Designing a nanobody against a PRC-barrel protein

The target is a PRC-barrel domain-containing protein from the Erythrobacter/Porphyrobacter group.

Target sequence: MKTLKLALLAGALAVTPAAAMAQEVGATIYGNDGNPVGTVSEIDDQVVVIDTGKHKAAVPVSMLYDADAGKSVNATRDQVDTMMDQRVAEANAKRDAALVVGASVVSAGGRDVGKLTEVDLAADRILLESPQGMLQMRKEHFAVNPQGQLAVLYSRDQIASAATGGGAAKTTGGAS

Starting nanobody, numbered sequentially along its chain: EVQLVESGGGLVQAGGSLRLSCVASGILIRGAPMAWYRQPPGNERDWVATIVGDDTDYADSVKGRFTVSRDNAKNTLYLQMNSLEPEDTATYYCWDMKYQIWGQGTLVTVSS

Co-folded model of the target and the binder:
Amino acid sequence: MKTLKLALLAGALAVTPAAAMAQEVGATIYGNDGNPVGTVSEIDDQVVVIDTGKHKAAVPVSMLYDADAGKSVNATRDQVDTMMDQRVAEANAKRDAALVVGASVVSAGGRDVGKLTEVDLAADRILLESPQGMLQMRKEHFAVNPQGQLAVLYSRDQIASAATGGGAAKTTGGAS
Amino acid sequence: EVQLVESGGGLVQAGGSLRLSCVASGILIRGAPMAWYRQPPGNERDWVATIVGDDTDYADSVKGRFTVSRDNAKNTLYLQMNSLEPEDTATYYCWDMKYQIWGQGTLVTVSS
Repeated sequence: MKTLKLALLAGALAVTPAAAMAQEVGATIYGNDGNPVGTVSEIDDQVVVIDTGKHKAAVPVSMLYDADAGKSVNATRDQVDTMMDQRVAEANAKRDAALVVGASVVSAGGRDVGKLTEVDLAADRILLESPQGMLQMRKEHFAVNPQGQLAVLYSRDQIASAATGGGAAKTTGGAS
Repeated sequence: EVQLVESGGGLVQAGGSLRLSCVASGILIRGAPMAWYRQPPGNERDWVATIVGDDTDYADSVKGRFTVSRDNAKNTLYLQMNSLEPEDTATYYCWDMKYQIWGQGTLVTVSS
């Protein structure tokens, strides 16, 4: 067995330092089909975040491999996006079915925060009546929790603070 | 693949401490609404703690004893559990609200 010094740097002329840094922010990560999956948006010594344009996927650095196109993962962009789209679509379907006038709403922690008085899913406008006032919210601010309750993605204190201006129909300042 | 993996559970005497970890892959936890739940033997899952951005909230039964936090660089959610009581015995799960994904859980047993 001859001296293969596996200096990771000893790949002959295989890689220039700047061009081979596929793990740097902004670098392209490729799929098992040789096409781009996305670009690195965050990175550390254990995790790479790949932005597909539609989703941000956190991948262990150990799952990256070298291929002809560059640093790669064992999936295509379409496979990553489809899987993540399906999970989101299932959650959104439950959420949209729960967004009805009169529905009770809990905080992210399951504590009562109020009820819905207006729901216009097409306009993305939902009105939450709380003891501290009215809040105008959007579909993306809600989810169905494991107990099947309609929840806002905020703590009870965050909702109370946003509503405390005594205001009718306010848009929450921290909601998005 | 998208998954959450809990670890750090085990057997501990009352009054003890444990730190649970939940490592996320496939999804980014930075700023995301995430929670810890627990399922006592023979019971339903109960909410324990939530983190949204930097804001945290806790069930009354654990407030002051448990602390939820996250390490964005490691894509990991933590639950520090202090002053453990036998009533804290449960399988602990992390949960991502946006994708509605559960981990497989880690068992915590608190003996008297």

Every structure and binding outcome here is a computer prediction, judged by a model's score for the interface rather than by experiment.

Problem: The starting nanobody is the current lead. What does the CDR3 mutation I101W do?

Solution: Predicted binding is reduced. The binder's Ile101 rests against target Arg87, whereas the tryptophan candidate cannot be placed reliably. The larger ring may not fit there.

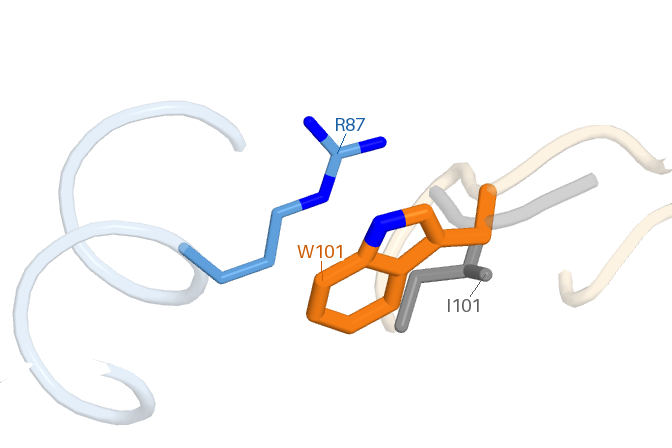
I101W beside target Arg87, with the old side chain gray, the new one orange and target residues blue. In every panel, a dashed line is a polar contact in that particular model; the description keeps to bonds found in a majority of the models.

Problem: How does A59E+Y99T, spanning CDR2 and CDR3, fare?

Solution: It is inferior by the score. The binder's Ala59 only grazes target Arg111, while Tyr99 covers target Met84 and Val88. Threonine offers less surface for those nonpolar partners, but the candidate's pose is uncertain and either mutation could be responsible.

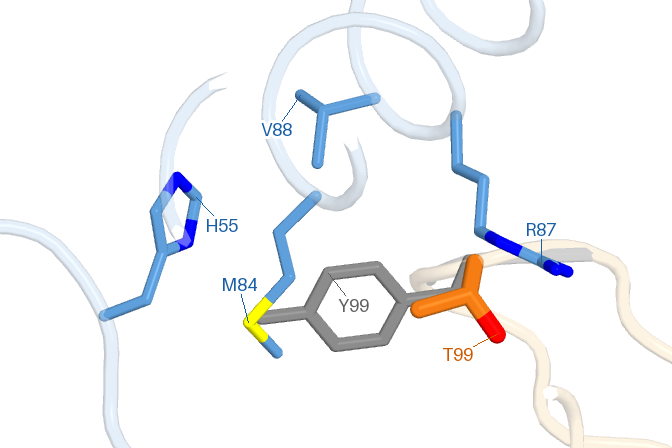
Y99T overlaid on the lead's pose, near target Met84, Arg87 and Val88.

Problem: What about I27F, in CDR1?

Solution: Predicted binding is reduced. The binder's Ile27 makes only glancing contact with target Ala58 and Met84. Phenylalanine yields no dependable pose, so the contacts cannot tell us why.

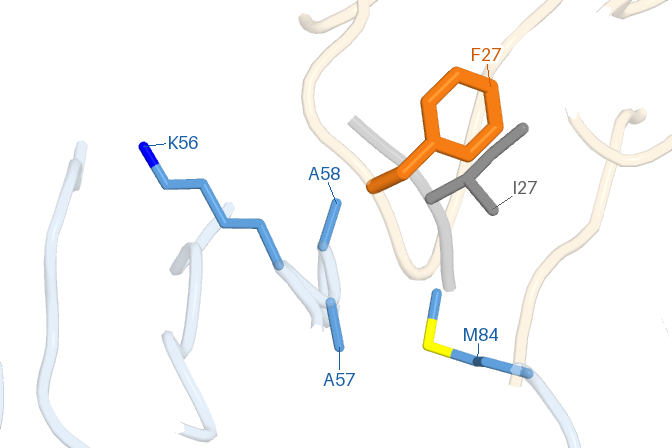
I27F overlaid on the lead's pose, near target Ala58 and Met84.

Problem: Can two CDR3 neighbors change together, as in K98T+Y99H?

Solution: This candidate is inferior by the score, and its placement is uncertain. The binder's Lys98 merely brushes target Ala91, so suspicion falls on position 99, where the more polar histidine may suit target Met84 and Val88 less well. The two effects cannot be separated.

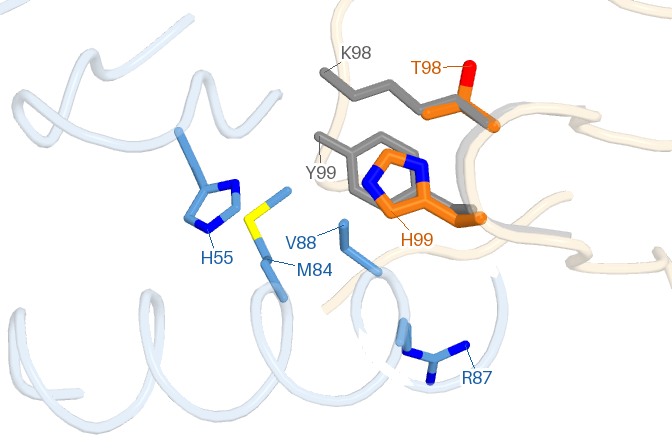
K98T+Y99H overlaid on the lead's pose, near target Met84, Arg87 and Val88.

Problem: What happens with G26Y, in CDR1?

Solution: Predicted binding is greatly improved, and this becomes the current lead. The binder's Gly26 offers only a backbone-to-backbone hydrogen bond with target Ala58. Tyrosine keeps it and lays its ring against target Ala57, Val59, Met63, Val80, Met83 and Met84. Covering this hydrophobic patch probably outweighs the polar contacts lost elsewhere, including binder Asp57's salt bridge to target Arg111.

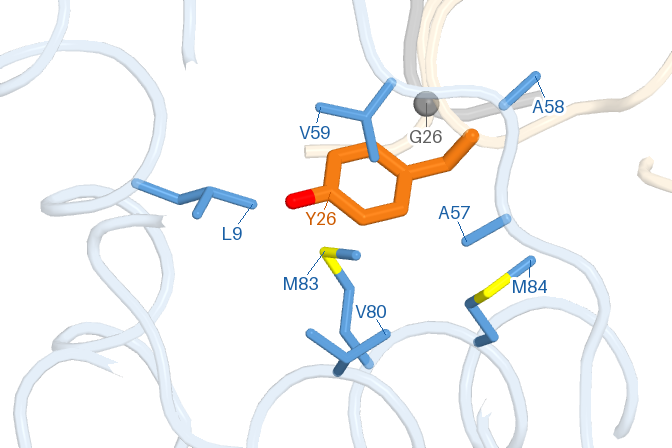
G26Y among target Ala57, Ala58, Val59, Val80, Met83 and Met84.

Problem: Suppose the ring moves from CDR1 to CDR3, with Y26G+M97W?

Solution: The result is far inferior by the score. The binder's Trp97 keeps methionine's contacts with target Ala143 and Leu153, and trades target His141 and Phe142 for Ala108, Asn145 and Ala151. Meanwhile binder Gly26 leaves the hydrophobic patch bare, the likelier cause of the drop.

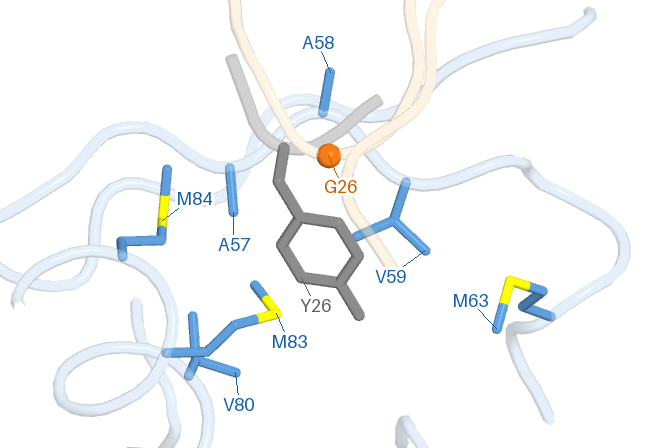
Y26G near target Ala58, Val59, Met63, Val80 and Met83.

Problem: How does M97A+Q100D, both in CDR3, compare with the current lead?

Solution: It is superior by the score and takes over as the current lead. The binder's Ala97 retains only target Leu153 from methionine's partners. Asp100 stays against target Ala91, as glutamine did, and adds a salt bridge to target Lys94. Opposite charges plausibly help, and binder Asp57 also regains target Arg111, but neither mutation can claim the gain alone.

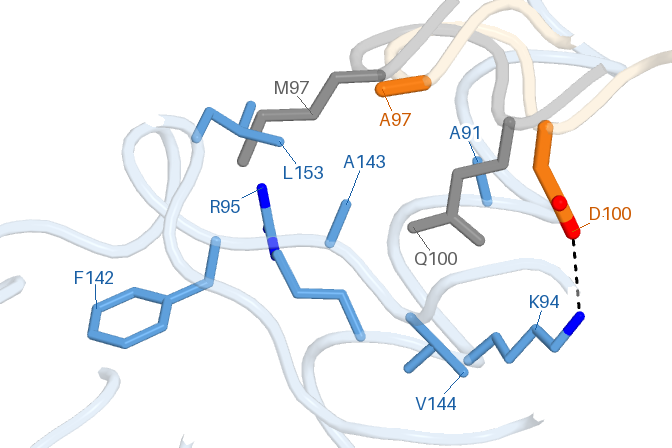
M97A+Q100D near target Ala91, Lys94, Ala143 and Leu153.

Problem: What does W95I do at the base of CDR3?

Solution: Predicted binding is reduced. The binder's Trp95 spreads over target Val144, Asn145 and Pro146, while isoleucine holds no lasting contact. Being hydrophobic seems insufficient here without the reach of the broad ring.

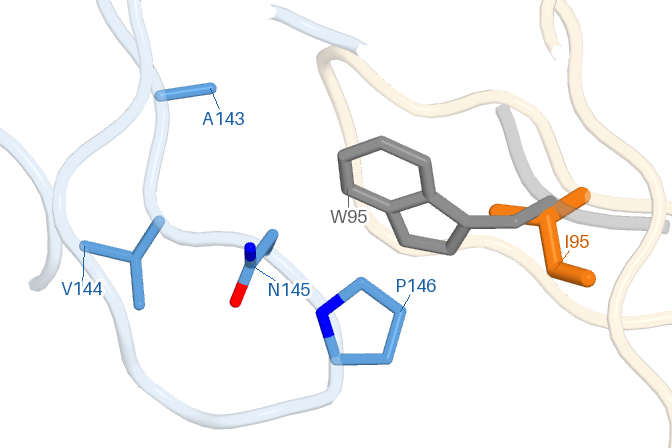
W95I beside target Val144, Asn145 and Pro146.

Problem: And L28M+W95E, across CDR1 and CDR3?

Solution: Predicted binding is sharply reduced. The binder's Met28 touches target Val49 and Ala58 just as leucine does, but Glu95 keeps only target Pro146. Replacing the ring with a smaller, charged group is the likelier culprit, though it is not tested alone.

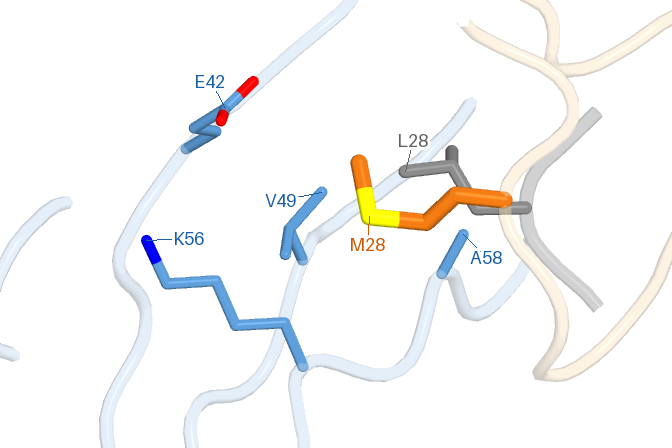
L28M near target Val49 and Ala58.

Problem: Where does Y26L+D100N stand?

Solution: Predicted binding is essentially unchanged, and the current lead stays. The binder's Leu26 keeps the backbone bond to target Ala58 and touches target Met84 in place of tyrosine's wider patch. Asn100 exchanges the salt bridge to target Lys94 for a hydrogen bond to target Val144's backbone. The contacts do not fully explain the tie, but neither the ring nor the charge appears indispensable in this pairing.

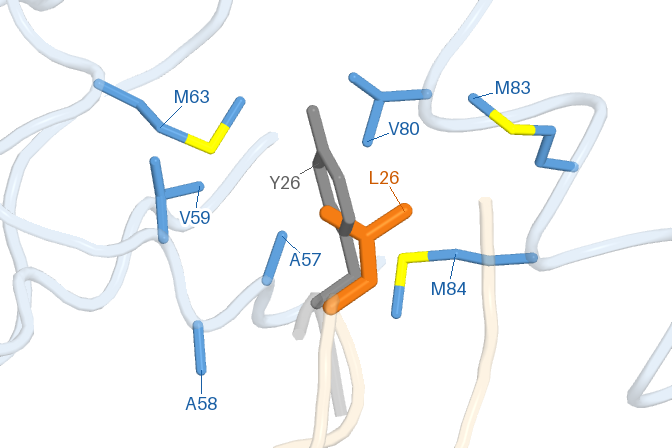
Y26L near target Ala58, Val59, Met83 and Met84.

Problem: What follows from Y26I+Y99N?

Solution: The candidate is far inferior by the score. The binder's Ile26 has the same partners as leucine did, target Ala58 and Met84. Asn99 stays with target Arg87 but gives up tyrosine's hold on target Met84 and Val88. That lost nonpolar cover may be responsible, though isoleucine's branching near the backbone could also matter.

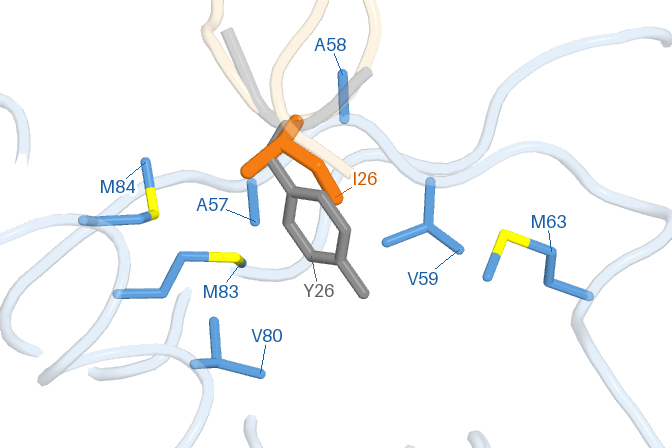
Y26I near target Ala58, Val59, Met83 and Met84.

Problem: How does Y26G+D100Q fare?

Solution: Predicted binding is greatly reduced. The binder's Gly26 retains only the backbone bond to target Ala58. Neutral Gln100 hydrogen-bonds to target Ala91's backbone but forms no salt bridge with target Lys94. Both losses could contribute.

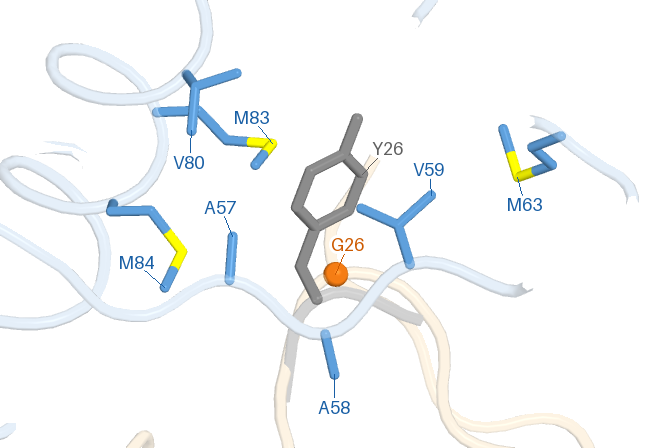
Y26G beside target Ala57, Ala58, Val59, Val80 and Met83.

Problem: What does Y26G do by itself?

Solution: It too is far inferior by the score. The backbone bond to target Ala58 survives, but contact with target Ala57, Val59, Val80 and Met83 disappears. Removing this binder side chain is enough for a large drop, even with binder Asp100 in place.

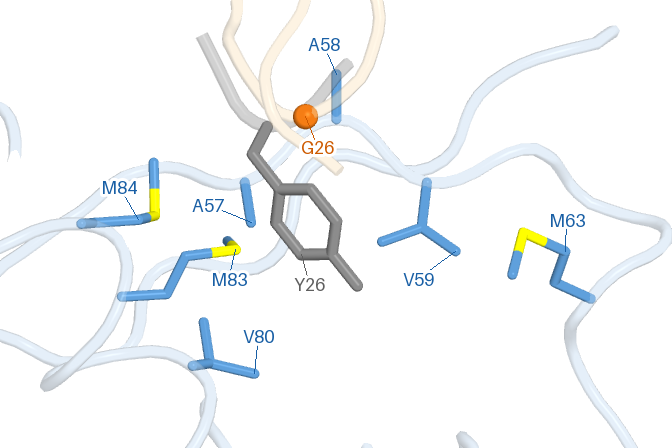
Y26G with target Ala57, Ala58, Val59, Val80 and Met83.

Problem: What if two aromatics become aliphatic, in Y26I+W95L?

Solution: Predicted binding is much reduced, and no trustworthy pose emerges. The binder gives up Tyr26, which covers the patch around target Val59 and Met83, and Trp95, which lies along target Val144 to Pro146. Shrinking two separate anchors together probably costs too much.

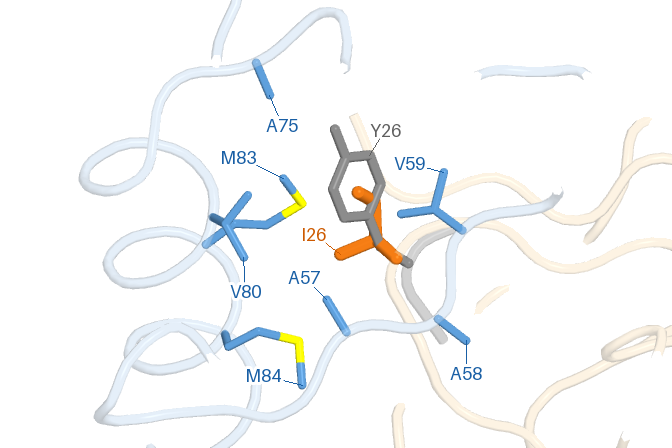
Y26I near target Ala58, Val59, Val80 and Met83.

Problem: How does P33Y+D55G, in CDR1 and CDR2, compare?

Solution: Predicted binding is improved, making this the current lead. The binder's Tyr33 meets target Leu153, as proline did, while Gly55 drops aspartate's hydrogen bond to target Gln158. A broader ring against leucine or a more flexible CDR2 might help, but the contacts do not settle which.

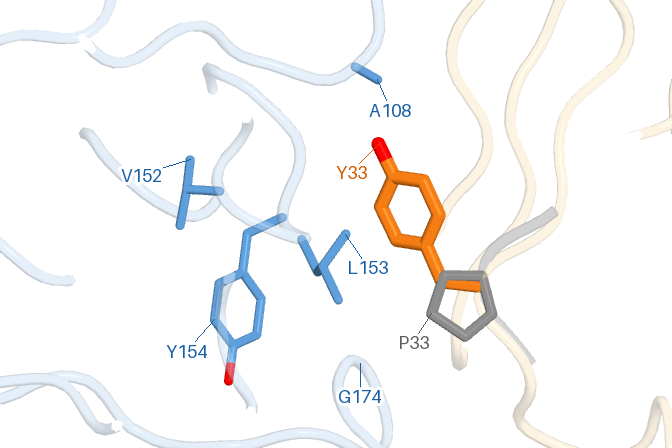
P33Y near target Ala108, Leu153 and Tyr154.

Problem: What is one hydroxyl worth, in Y99F?

Solution: Predicted binding is about the same, so the current lead keeps Tyr99. The binder's Phe99 still lies against target Met84, Arg87 and Val88, although a hydrogen bond from its backbone to that arginine is lost. The ring seems to matter more than the hydroxyl.

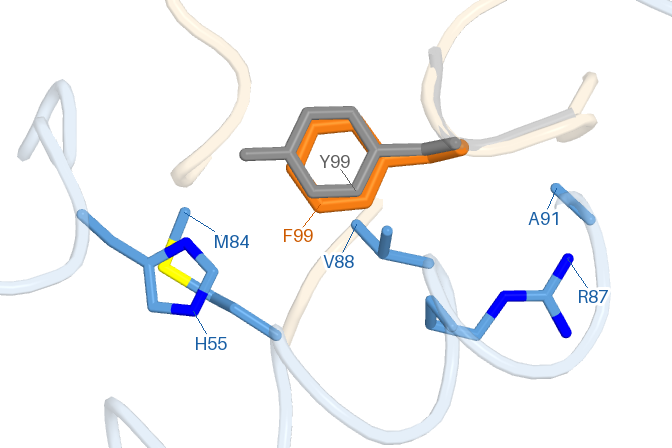
Y99F beside target Met84, Arg87 and Val88.

Problem: What does L28S+K98H do across CDR1 and CDR3?

Solution: By the score, it is inferior. The binder's Ser28 keeps target Val49 but loses Ala58, and His98 only skims target Val88, which lysine rests against. Binder Tyr26 also loses target Val80 and Met84. Thinner nonpolar packing is a plausible cause, with the blame undivided.

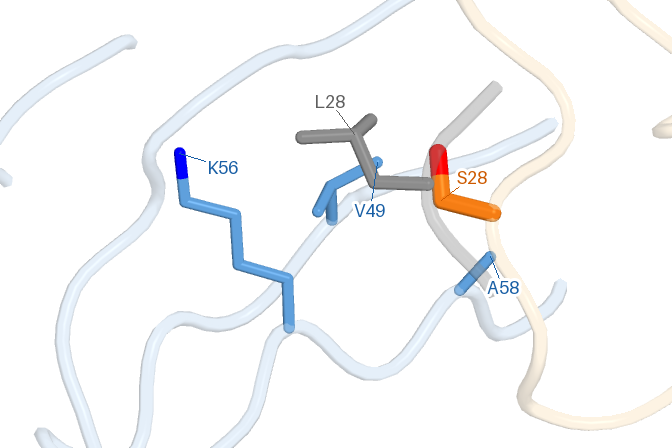
L28S near target Val49 and Ala58.

Problem: Does G53A, in CDR2, make a difference?

Solution: Predicted binding is effectively unchanged, and the current lead stands. Neither glycine nor alanine at this binder position keeps contact with the target, so the added methyl group apparently has little to act on.

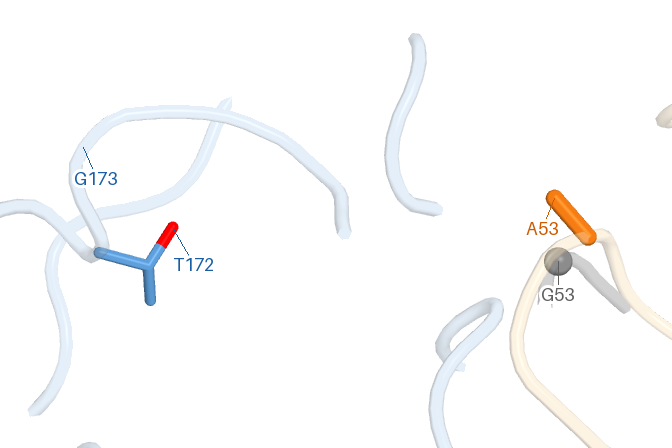
G53A with target Thr172 and Gly173.

The best design overall carries G26Y+P33Y+D55G+M97A+Q100D. It is far superior to the starting nanobody by the score, and its interface is modelled with confidence.

Final sequence: EVQLVESGGGLVQAGGSLRLSCVASYILIRGAYMAWYRQPPGNERDWVATIVGDGTDYADSVKGRFTVSRDNAKNTLYLQMNSLEPEDTATYYCWDAKYDIWGQGTLVTVSS

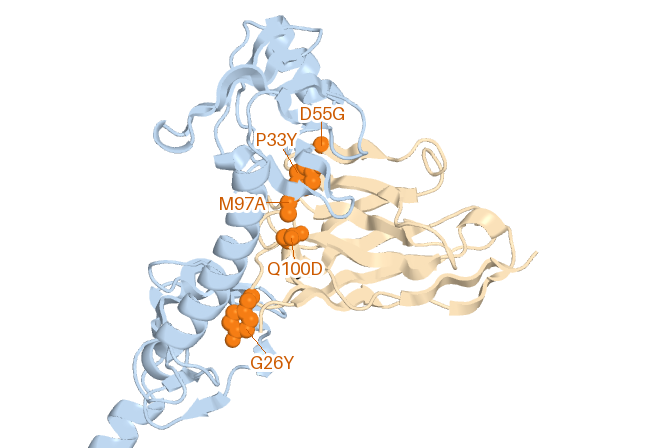
The final complex, with the target pale blue, the binder pale orange and the side chains that differ from the start as orange spheres.

What does this target want from a binder? Above all, the predictions favor a sizeable hydrophobic side chain at binder position 26, over the patch around target Val59, Val80, Met83 and Met84, with the backbone bonded to target Ala58. Tyrosine is best supported, and leucine matches it in one combination. They also favor tryptophan at binder position 95 against target Asn145 and Pro146, and tyrosine or phenylalanine at 99 against target Met84, Arg87 and Val88.

Around these anchors, the predictions favor keeping binder Leu28 on target Val49 and Ile101 on target Arg87. Binder Ala97 with Asp100, which faces target Lys94, is supported as a pair, as is Tyr33 on target Leu153 with Gly55. Salt bridges from binder Arg30 to target Glu42 and Asp44, and from binder Asp60 to target Arg111, appear in the final model but are untested.

The predictions argue against glycine at binder position 26, smaller replacements for Trp95, and bulky rings at 27 or 101. Polar replacements for the ring at 99 also look unfavorable, though each is seen only alongside another mutation.